# Side-chain swaps in a minibinder against 8-oxo-dGTP diphosphatase

The target is 8-oxo-dGTP diphosphatase: MVVVAGALLDEHGRVLIAARPPGKHMAGRWEFPGGKIADGESPEAALRRELREELGVEIQHCRFEMSLVHAYPDREVELLFHVIEAWIGTPESREGQALRWVPIAALGDEDILEADLPFIRTLQRHVGSAR

The starting minibinder is: RSLAEEFFRPGLPARERLRLARRLFEEHGLSLDEFLAAHERDSEAGFRIAQELARRVLSPGGEEPDPSEVSRLAARIYARALRARREVMEEEAQ

In silico complex, binder last:
Amino acid sequence: MVVVAGALLDEHGRVLIAARPPGKHMAGRWEFPGGKIADGESPEAALRRELREELGVEIQHCRFEMSLVHAYPDREVELLFHVIEAWIGTPESREGQALRWVPIAALGDEDILEADLPFIRTLQRHVGSAR
Amino acid sequence: RSLAEEFFRPGLPARERLRLARRLFEEHGLSLDEFLAAHERDSEAGFRIAQELARRVLSPGGEEPDPSEVSRLAARIYARALRARREVMEEEAQ
């Protein structure tokens, strides 16, 4: 299974995380928004579609950052993480998820899905280098 | 084991993954360097090259493969090759 995810990065060094809605795996845990790639869909097209559906935003600029394979008890998921540097619209909860803007430096204090942790470390390394 | 299967094996060092990616592209008449250059200009262009590799891996006889299998393999090739390139560049920058 191949999944795309994206961090909306604002000009203040914060990223948007979402709590998994009730009735999904790991409900209540925080994650970066995204979803499964559809047949024939590129990773960027999938991310654009998913964020339009989930948040009501239109991606203007994003880049692929990293990928990893995360093993769940019943499946393996290949996660393709992106950084979204520009978008149109104000993110809003369209699927019942809670939304939170969090400074990158503070992401380690959030109850975030284990699969997303390597991406968080990568984001934090970039902030440390910019200092 | 096929070259594709070796490329996807877990635990390989980044340099080995990149070397296997290059061989996999070449085995199918494609170029890792063209894929990387295309991706730098336009991620959609890079992905289309990964799709073509996926088609050739899945159908060496030329018959049209299942579009779902092509999409999944293309995304895996795309992500794994770019990650390997990034990791090698990070290692060389040290």

All the structures and effects on binding described here are computed predictions, not measurements.

1. What does swapping the binder's Ala79 to Trp do to predicted binding? It weakens it. Ala79, on helix 5, rests against the target's Leu80 and hydrogen bonds through its backbone to the target's Ser67. With Trp there, the binder cannot be placed on the target with confidence, which suggests too little room for a large ring. The starting design remains the current lead.

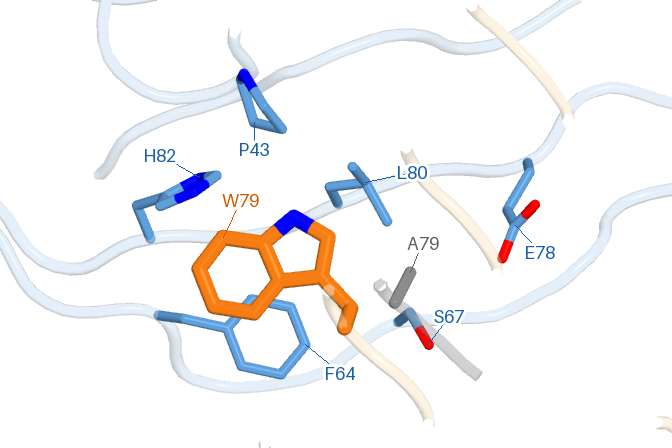
Ala79 to Trp, with the old side chain in gray, the new one in orange, and target residues including Phe64, Ser67 and Leu80 in blue. Only one of the repeated predictions is pictured each time, with dashes for its possible hydrogen bonds; a bond that most other predictions lack is treated as absent in the text.

2. Is Arg72 to Thr a gain or a loss? It is a large predicted gain, and this mutant becomes the current lead. Either side chain at this helix 5 position only grazes the target's Val2. Elsewhere, the binder's Arg80 gains a salt bridge to the target's Glu78, and its Arg86 gains a hydrogen bond to the backbone of the target's Phe64. The benefit may be indirect, with the shorter side chain letting the helix settle differently.

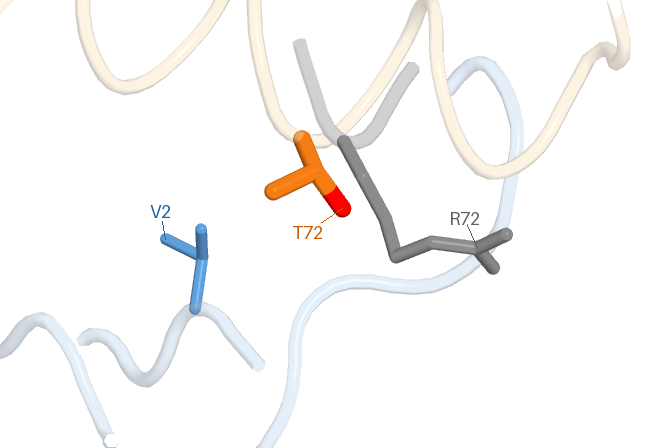
Arg72 to Thr, beside the target's Val2.

3. How does a mutant with both Glu27 to Lys and Ala79 to Gly stack up against the current lead? It is predicted to come out ahead, and both swaps are kept. Position 27, on helix 2, has no lasting contact with the target before or after. Ala79, which in the current lead leans on the target's Phe64 and Leu80, gives way to a Gly whose backbone hydrogen bonds to the target's Ser67. Gly may allow a closer approach, but neither swap can be credited alone.

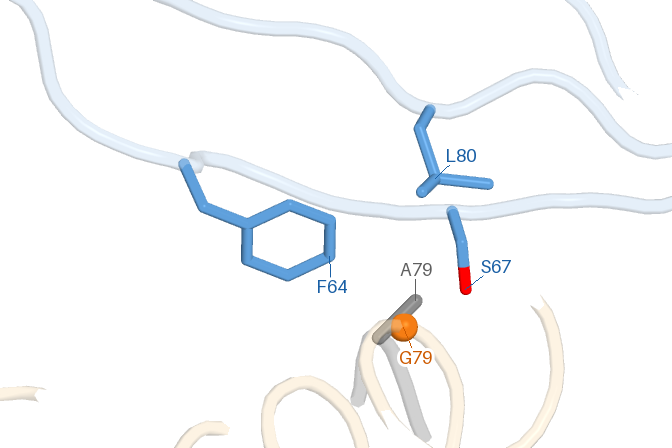
Ala79 to Gly, with the target's Phe64, Ser67 and Leu80.

4. Does Tyr78 to Phe leave the target more firmly bound? No, less firmly in the prediction, so Tyr stays. Both rings reach from helix 5 to the target's Pro43, and Phe also meets its Phe64. The binder's Arg86 gains a hydrogen bond to the target's His126, while its Ser71 stops pressing on the target's Asp39. Removing the hydroxyl may shift how the whole helix sits.

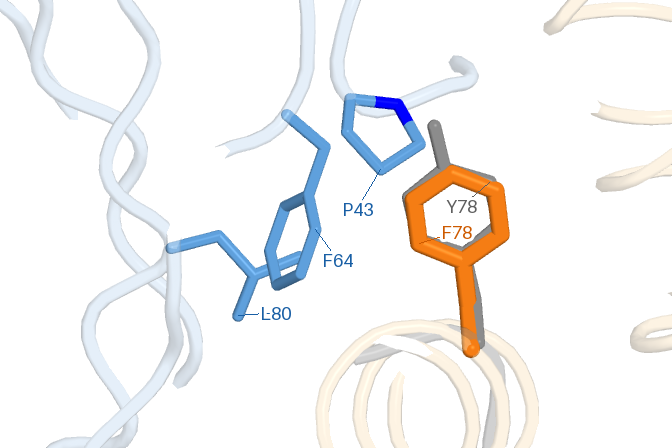
Tyr78 to Phe, with the target's Pro43, Phe64 and Leu80.

5. What follows from swapping the binder's Glu44 to His? Computed binding becomes weaker, and the swap is dropped. This helix 4 Glu hydrogen bonds to the target's Ser42 and lies near the target's own Glu44, a like charge. His keeps the bond, removes the apparent repulsion and touches the target's Ala45, so the contacts do not explain the loss.

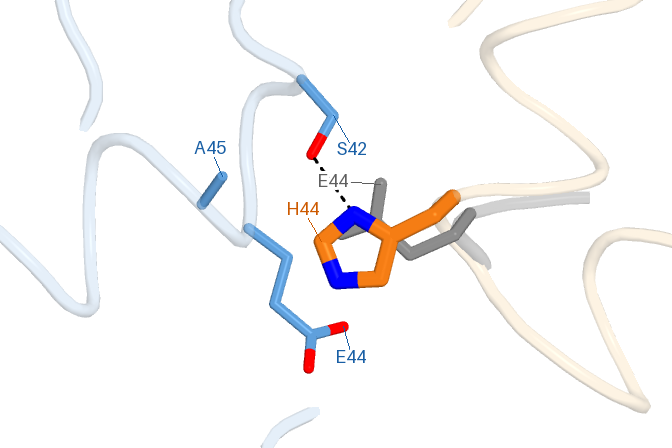
The binder's Glu44 to His, with the target's Ser42, Glu44 and Ala45.

6. Does the binder's Glu44 to Arg count as a gain or a loss? The prediction is a heavy loss, and Glu stays. A positive charge might seem a natural partner for the target's Glu44, but this mutant has no reliable bound arrangement. Perhaps the long Arg cannot fit where Glu bonds to the target's Ser42, though there are no trustworthy contacts to confirm it.

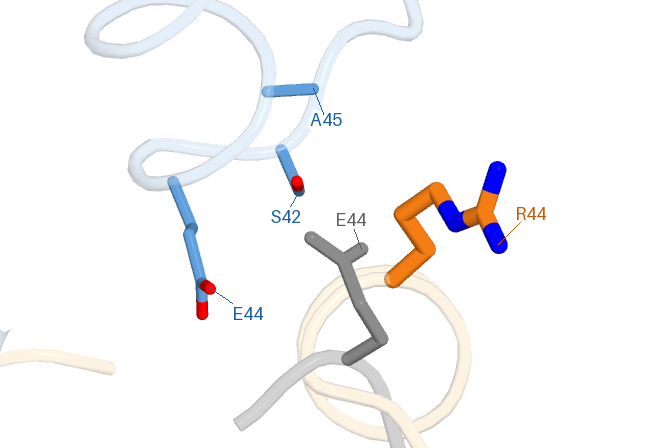
The binder's Glu44 to Arg, with the target's Ser42, Glu44 and Ala45.

7. Where does Gly79 to Tyr stand against the current lead? It falls far behind in predicted binding and is discarded. Gly offers a backbone hydrogen bond to the target's Ser67, whereas the Tyr mutant finds no convincing way to sit on the target. Together with the Trp result, this suggests that helix 5 passes too close to the target's strand here to admit an aromatic ring.

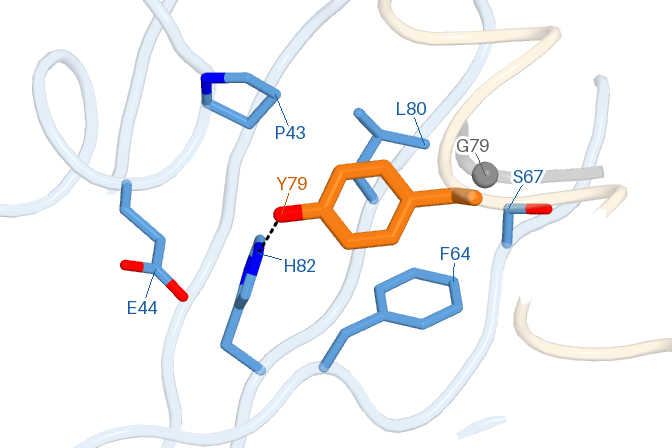
Gly79 to Tyr, among target residues including Phe64, Ser67, Leu80 and His82.

8. Is the target held more firmly after Arg86 to Phe? No, about as firmly in the prediction, and the current lead stands. Arg86, late in helix 5, hydrogen bonds to the backbone of the target's Glu65. Phe cannot make that bond and lies against the target's Phe64 instead. The nonpolar contact seems to make up for the polar one.

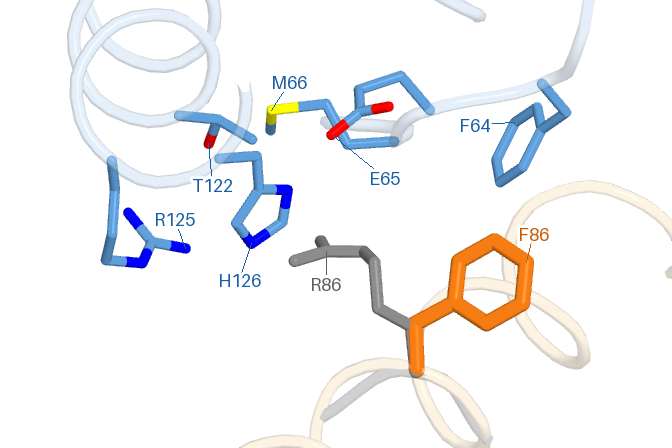
Arg86 to Phe, with target residues including Phe64, Glu65 and His126.

9. What happens when Ser68 to Tyr is combined with Ser71 to His? Modelled binding becomes much weaker, and neither helix 5 swap is kept. Ser68 only brushes the target's Asp39, and Tyr finds no regular partner. Ser71 touches that same Asp and hydrogen bonds to the backbone of the target's Gly40, while His loses the bond and presses on the target's Ile37, Gly40 and Glu41. The binder's Phe47 also loses touch with that Glu41. Added bulk may disturb the fit along this target loop, though the two swaps cannot be separated.

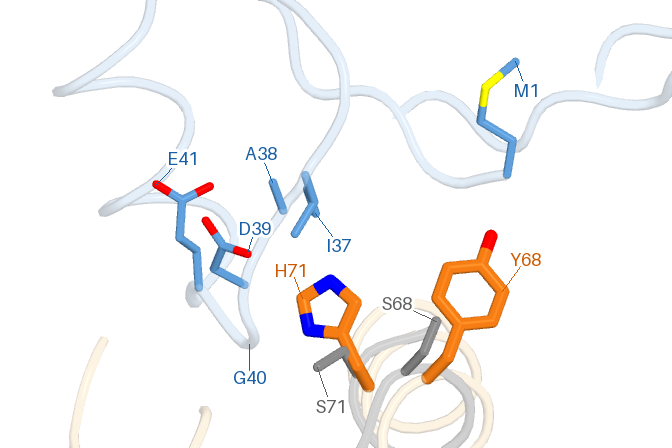
Ser68 to Tyr and Ser71 to His, with target residues including Ile37, Asp39, Gly40 and Glu41.

10. Does Phe47 to Tyr help or hurt? It is predicted to hurt, so Phe stays. From helix 4, Phe47 lies across the target's Glu41, Ser42 and Pro43. Tyr keeps the last two contacts but loses the first. The added hydroxyl needs both room and a polar partner, and it may nudge the ring out of place.

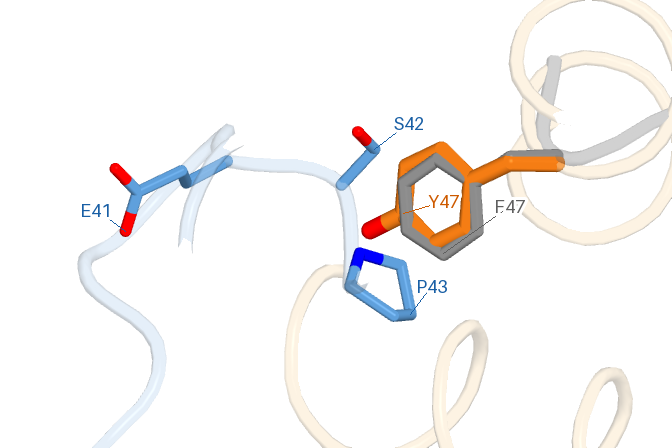
Phe47 to Tyr, with the target's Glu41, Ser42 and Pro43.

11. How does Arg80 to Lys compare with the current lead? It trails in computed binding, and Arg is retained. Both side chains form a salt bridge from helix 5 to the target's Glu78, so the contacts alone do not account for the difference. Arg's broad, flat tip may engage the carboxylate better than the single amine of Lys.

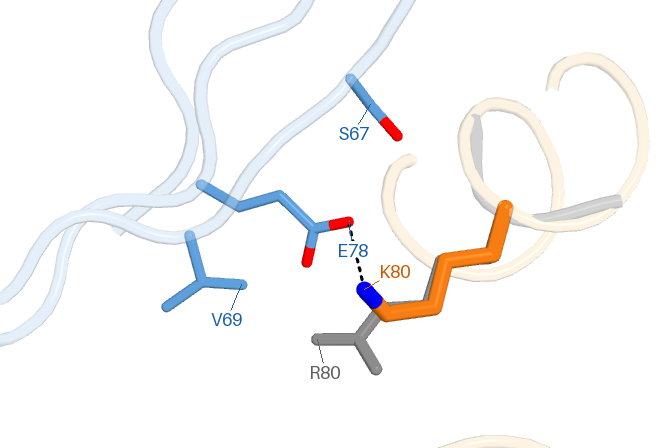
Arg80 to Lys, with the target's Ser67, Val69 and Glu78.

12. Does Ala75 to Leu tighten the hold on the target? No, the predicted hold is about the same, and Ala stays. On helix 5, Ala75 touches only the target's Val2, while Leu also reaches its Ile37 and Pro43. There appears to be room for a larger nonpolar side chain, but filling it brings no clear benefit.

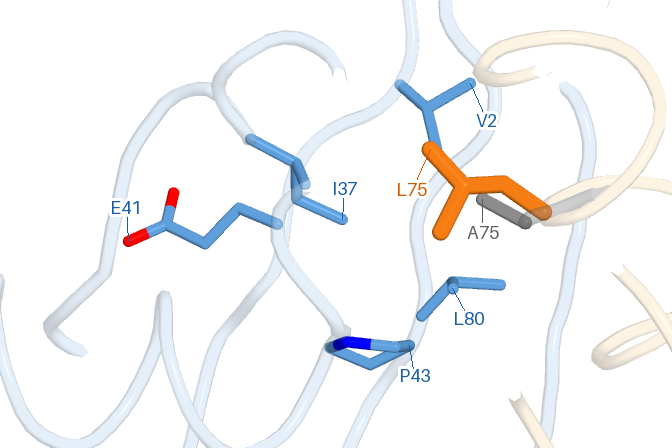
Ala75 to Leu, with target residues including Val2, Ile37 and Pro43.

13. What effect does Arg83 to Thr have? Predicted binding becomes stronger, and this mutant takes over as the current lead. Arg83, on helix 5, hydrogen bonds to the backbone of the target's Ser67. Thr keeps that bond and adds one to the same serine's side chain, while the binder's Tyr78 gains contact with the target's Phe64. A short side chain with a hydroxyl seems well suited to a strand lying so near.

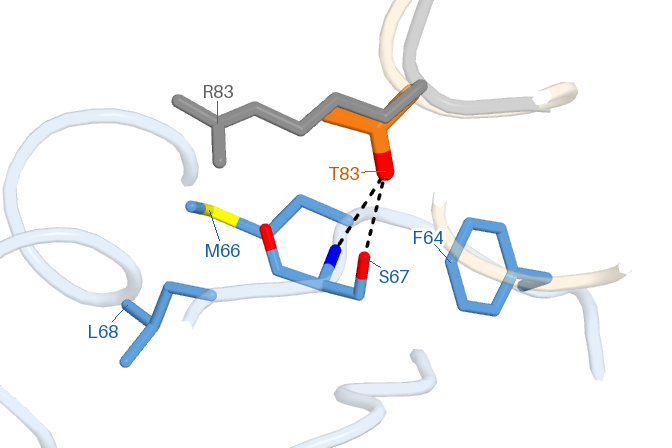
Arg83 to Thr, with the target's Phe64, Met66, Ser67 and Leu68.

14. Is Arg76 to Phe, together with Arg80 to Asn, a gain or a loss? It is a computed loss, so both helix 5 arginines stay. Each forms a salt bridge with the target's Glu78, and both bridges disappear. Phe rests on the target's Val69 and Glu78, while Asn hardly reaches its Ser67 and Glu78. Farther off, the binder's Phe47 and Ser68 lose contacts with the target's Glu41 and Asp39, respectively. Lost charge pairing is a plausible cause, though each swap's share is unknown.

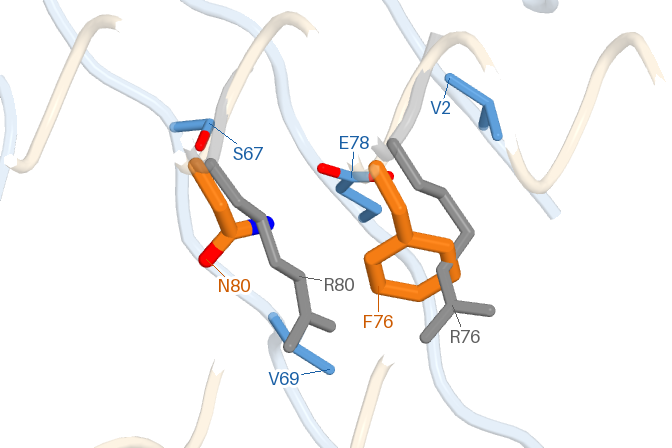
Arg76 to Phe and Arg80 to Asn, with the target's Val2, Ser67, Val69 and Glu78.

15. How does Ala75 to Arg fare against the current lead? It is predicted to land far behind and is dropped. Arg keeps the contact with the target's Val2, reaches its Ile37 and hydrogen bonds to the backbone of its Ala38. However, the binder's Phe47 parts from the target's Glu41, and its Ser68 no longer bonds to the target's Asp39. Since Leu is tolerated, the trouble may be Arg's length and charge among nonpolar neighbors.

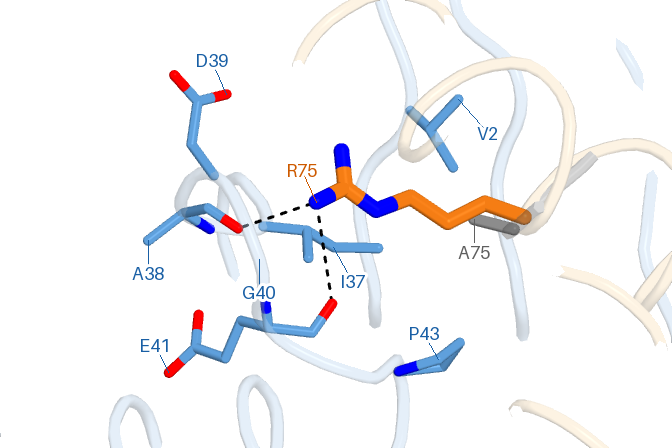
Ala75 to Arg, with target residues including Val2, Ile37, Ala38 and Asp39.

16. With Thr83 now in place, does the binder's Glu44 to His leave the target more firmly bound? No, just about as firmly in the prediction, so Glu remains. His again keeps the hydrogen bond to the target's Ser42 and touches its Ala45, and this time it also rests on the target's Glu44. The same swap loses ground in mutant 5, so its effect may depend on the rest of the binder.

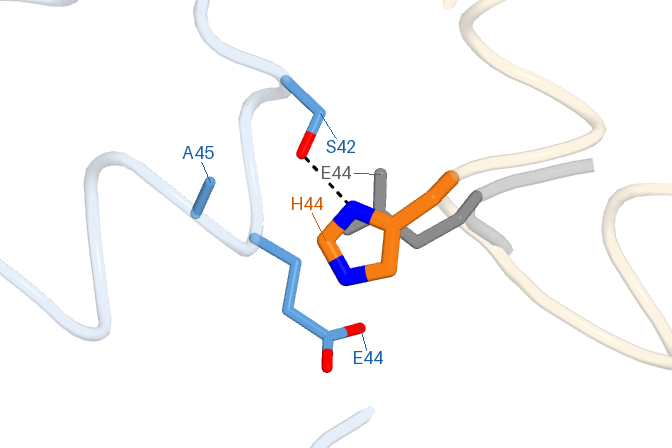
The binder's Glu44 to His, beside the target's Ser42, Glu44 and Ala45.

17. What consequence does Ser68 to Glu have? Essentially none for predicted binding, and Ser is kept. In the current lead, Ser68 hydrogen bonds to the target's Asp39, whereas Glu, a like charge to that Asp, makes no lasting contact. The binder's Ser71 also lets go of the target's Asp39 and Gly40, while its Arg76 picks up the target's Val2. Either these loop contacts contribute little or the new one offsets them.

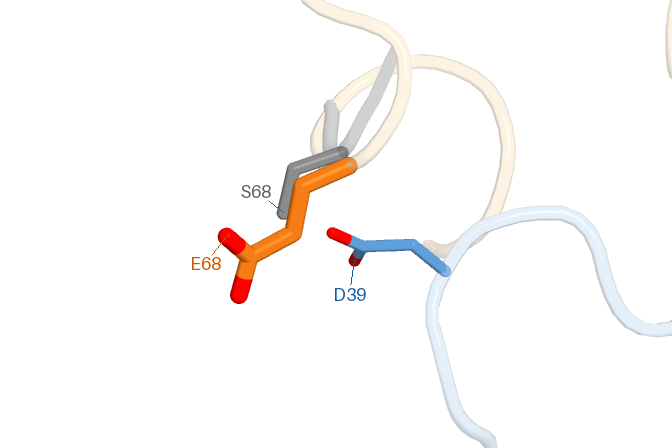
Ser68 to Glu, with the target's Asp39.

18. Does Arg86 to Met amount to a gain or a loss? The prediction calls it a wash, and the current lead is unchanged. Arg86 here makes both a salt bridge with the target's Glu65 and a hydrogen bond to its backbone. Met instead lies against the target's Phe64 and Glu65, and the binder's Glu90 gains a salt bridge to the target's Arg125. As with Phe, different contacts seem to serve equally well.

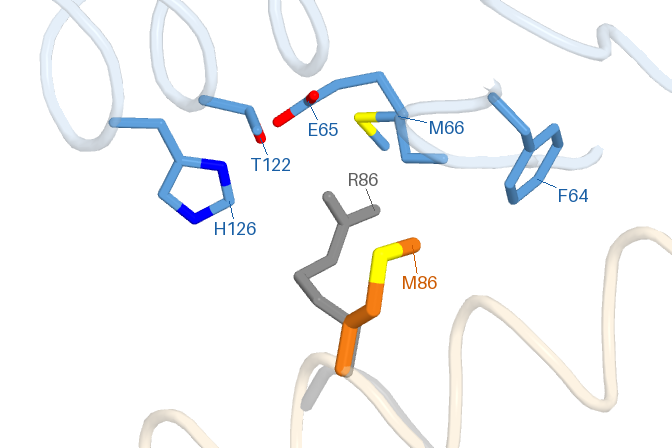
Arg86 to Met, with target residues including Phe64, Glu65 and His126.

19. How does Ser68 to Asn measure up to the current lead? It is roughly level in computed binding, so Ser stays. Asn touches the target's Asp39 without the hydrogen bond that Ser makes. The binder's Arg76 replaces its Ala75 against the target's Val2, and its Phe47 and Ser71 slip off the target's Glu41 and Asp39, respectively. This edge of the interface seems able to rearrange at little cost.

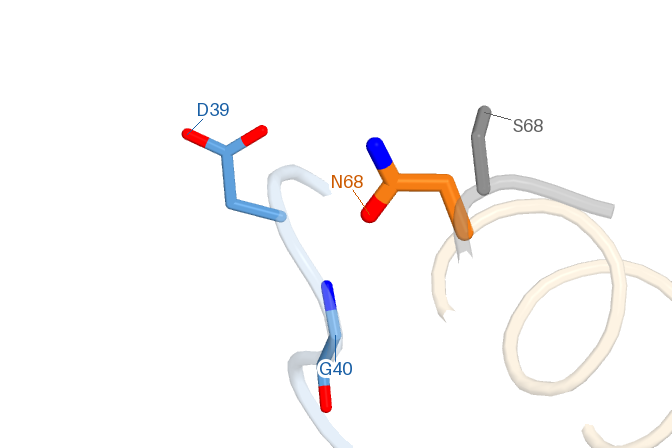
Ser68 to Asn, with the target's Asp39 and Gly40.

The best design overall is mutant 13, which is predicted to bind far better than the start, with a confidently modelled interface. It carries Glu27 to Lys, Arg72 to Thr, Ala79 to Gly and Arg83 to Thr.

Its sequence is: RSLAEEFFRPGLPARERLRLARRLFEKHGLSLDEFLAAHERDSEAGFRIAQELARRVLSPGGEEPDPSEVSTLAARIYGRALTARREVMEEEAQ

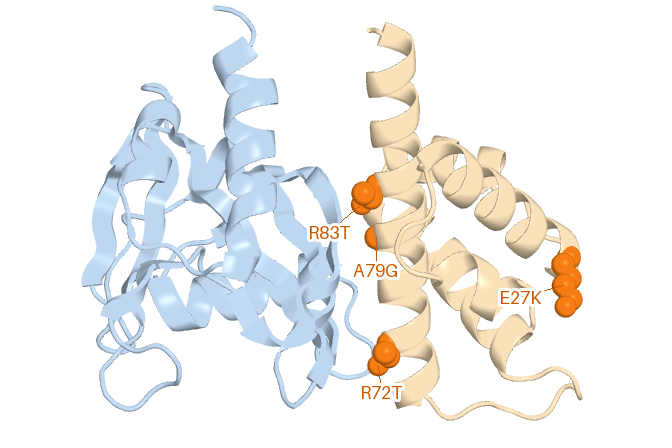
The whole final complex, with the target in pale blue, the binder in pale orange and the side chains that differ from the start as orange spheres.

So what does this target want from a binder? The predictions favor a helix 5 with small side chains where it meets the target's Ser67: Gly or Ala at binder position 79, and a hydrogen-bonding Thr at 83. They also strongly prefer Thr to Arg at 72, although that position hardly contacts the target. Around these, they favor Arg76 and Arg80 paired with the target's Glu78, and Tyr78 against its Pro43 and Phe64. On helix 4, they favor Phe47 over the target's Glu41 to Pro43 stretch, and neither alternative improves on the binder's Glu44 bonded to the target's Ser42. The binder's Ser43, Leu82 and Glu90 also make contacts, but are never varied.

The predictions are more relaxed at binder position 86, which accepts Phe or Met, at 68, which accepts Glu or Asn, and at 75, which accepts Leu. They argue against aromatic rings at 79, Arg at 44 or 75, bulky residues at 68 and 71 together, and removing both positive charges at 76 and 80. Even conservative swaps at 47, 78 and 80 carry a predicted cost, so at those positions the exact side chain seems to matter.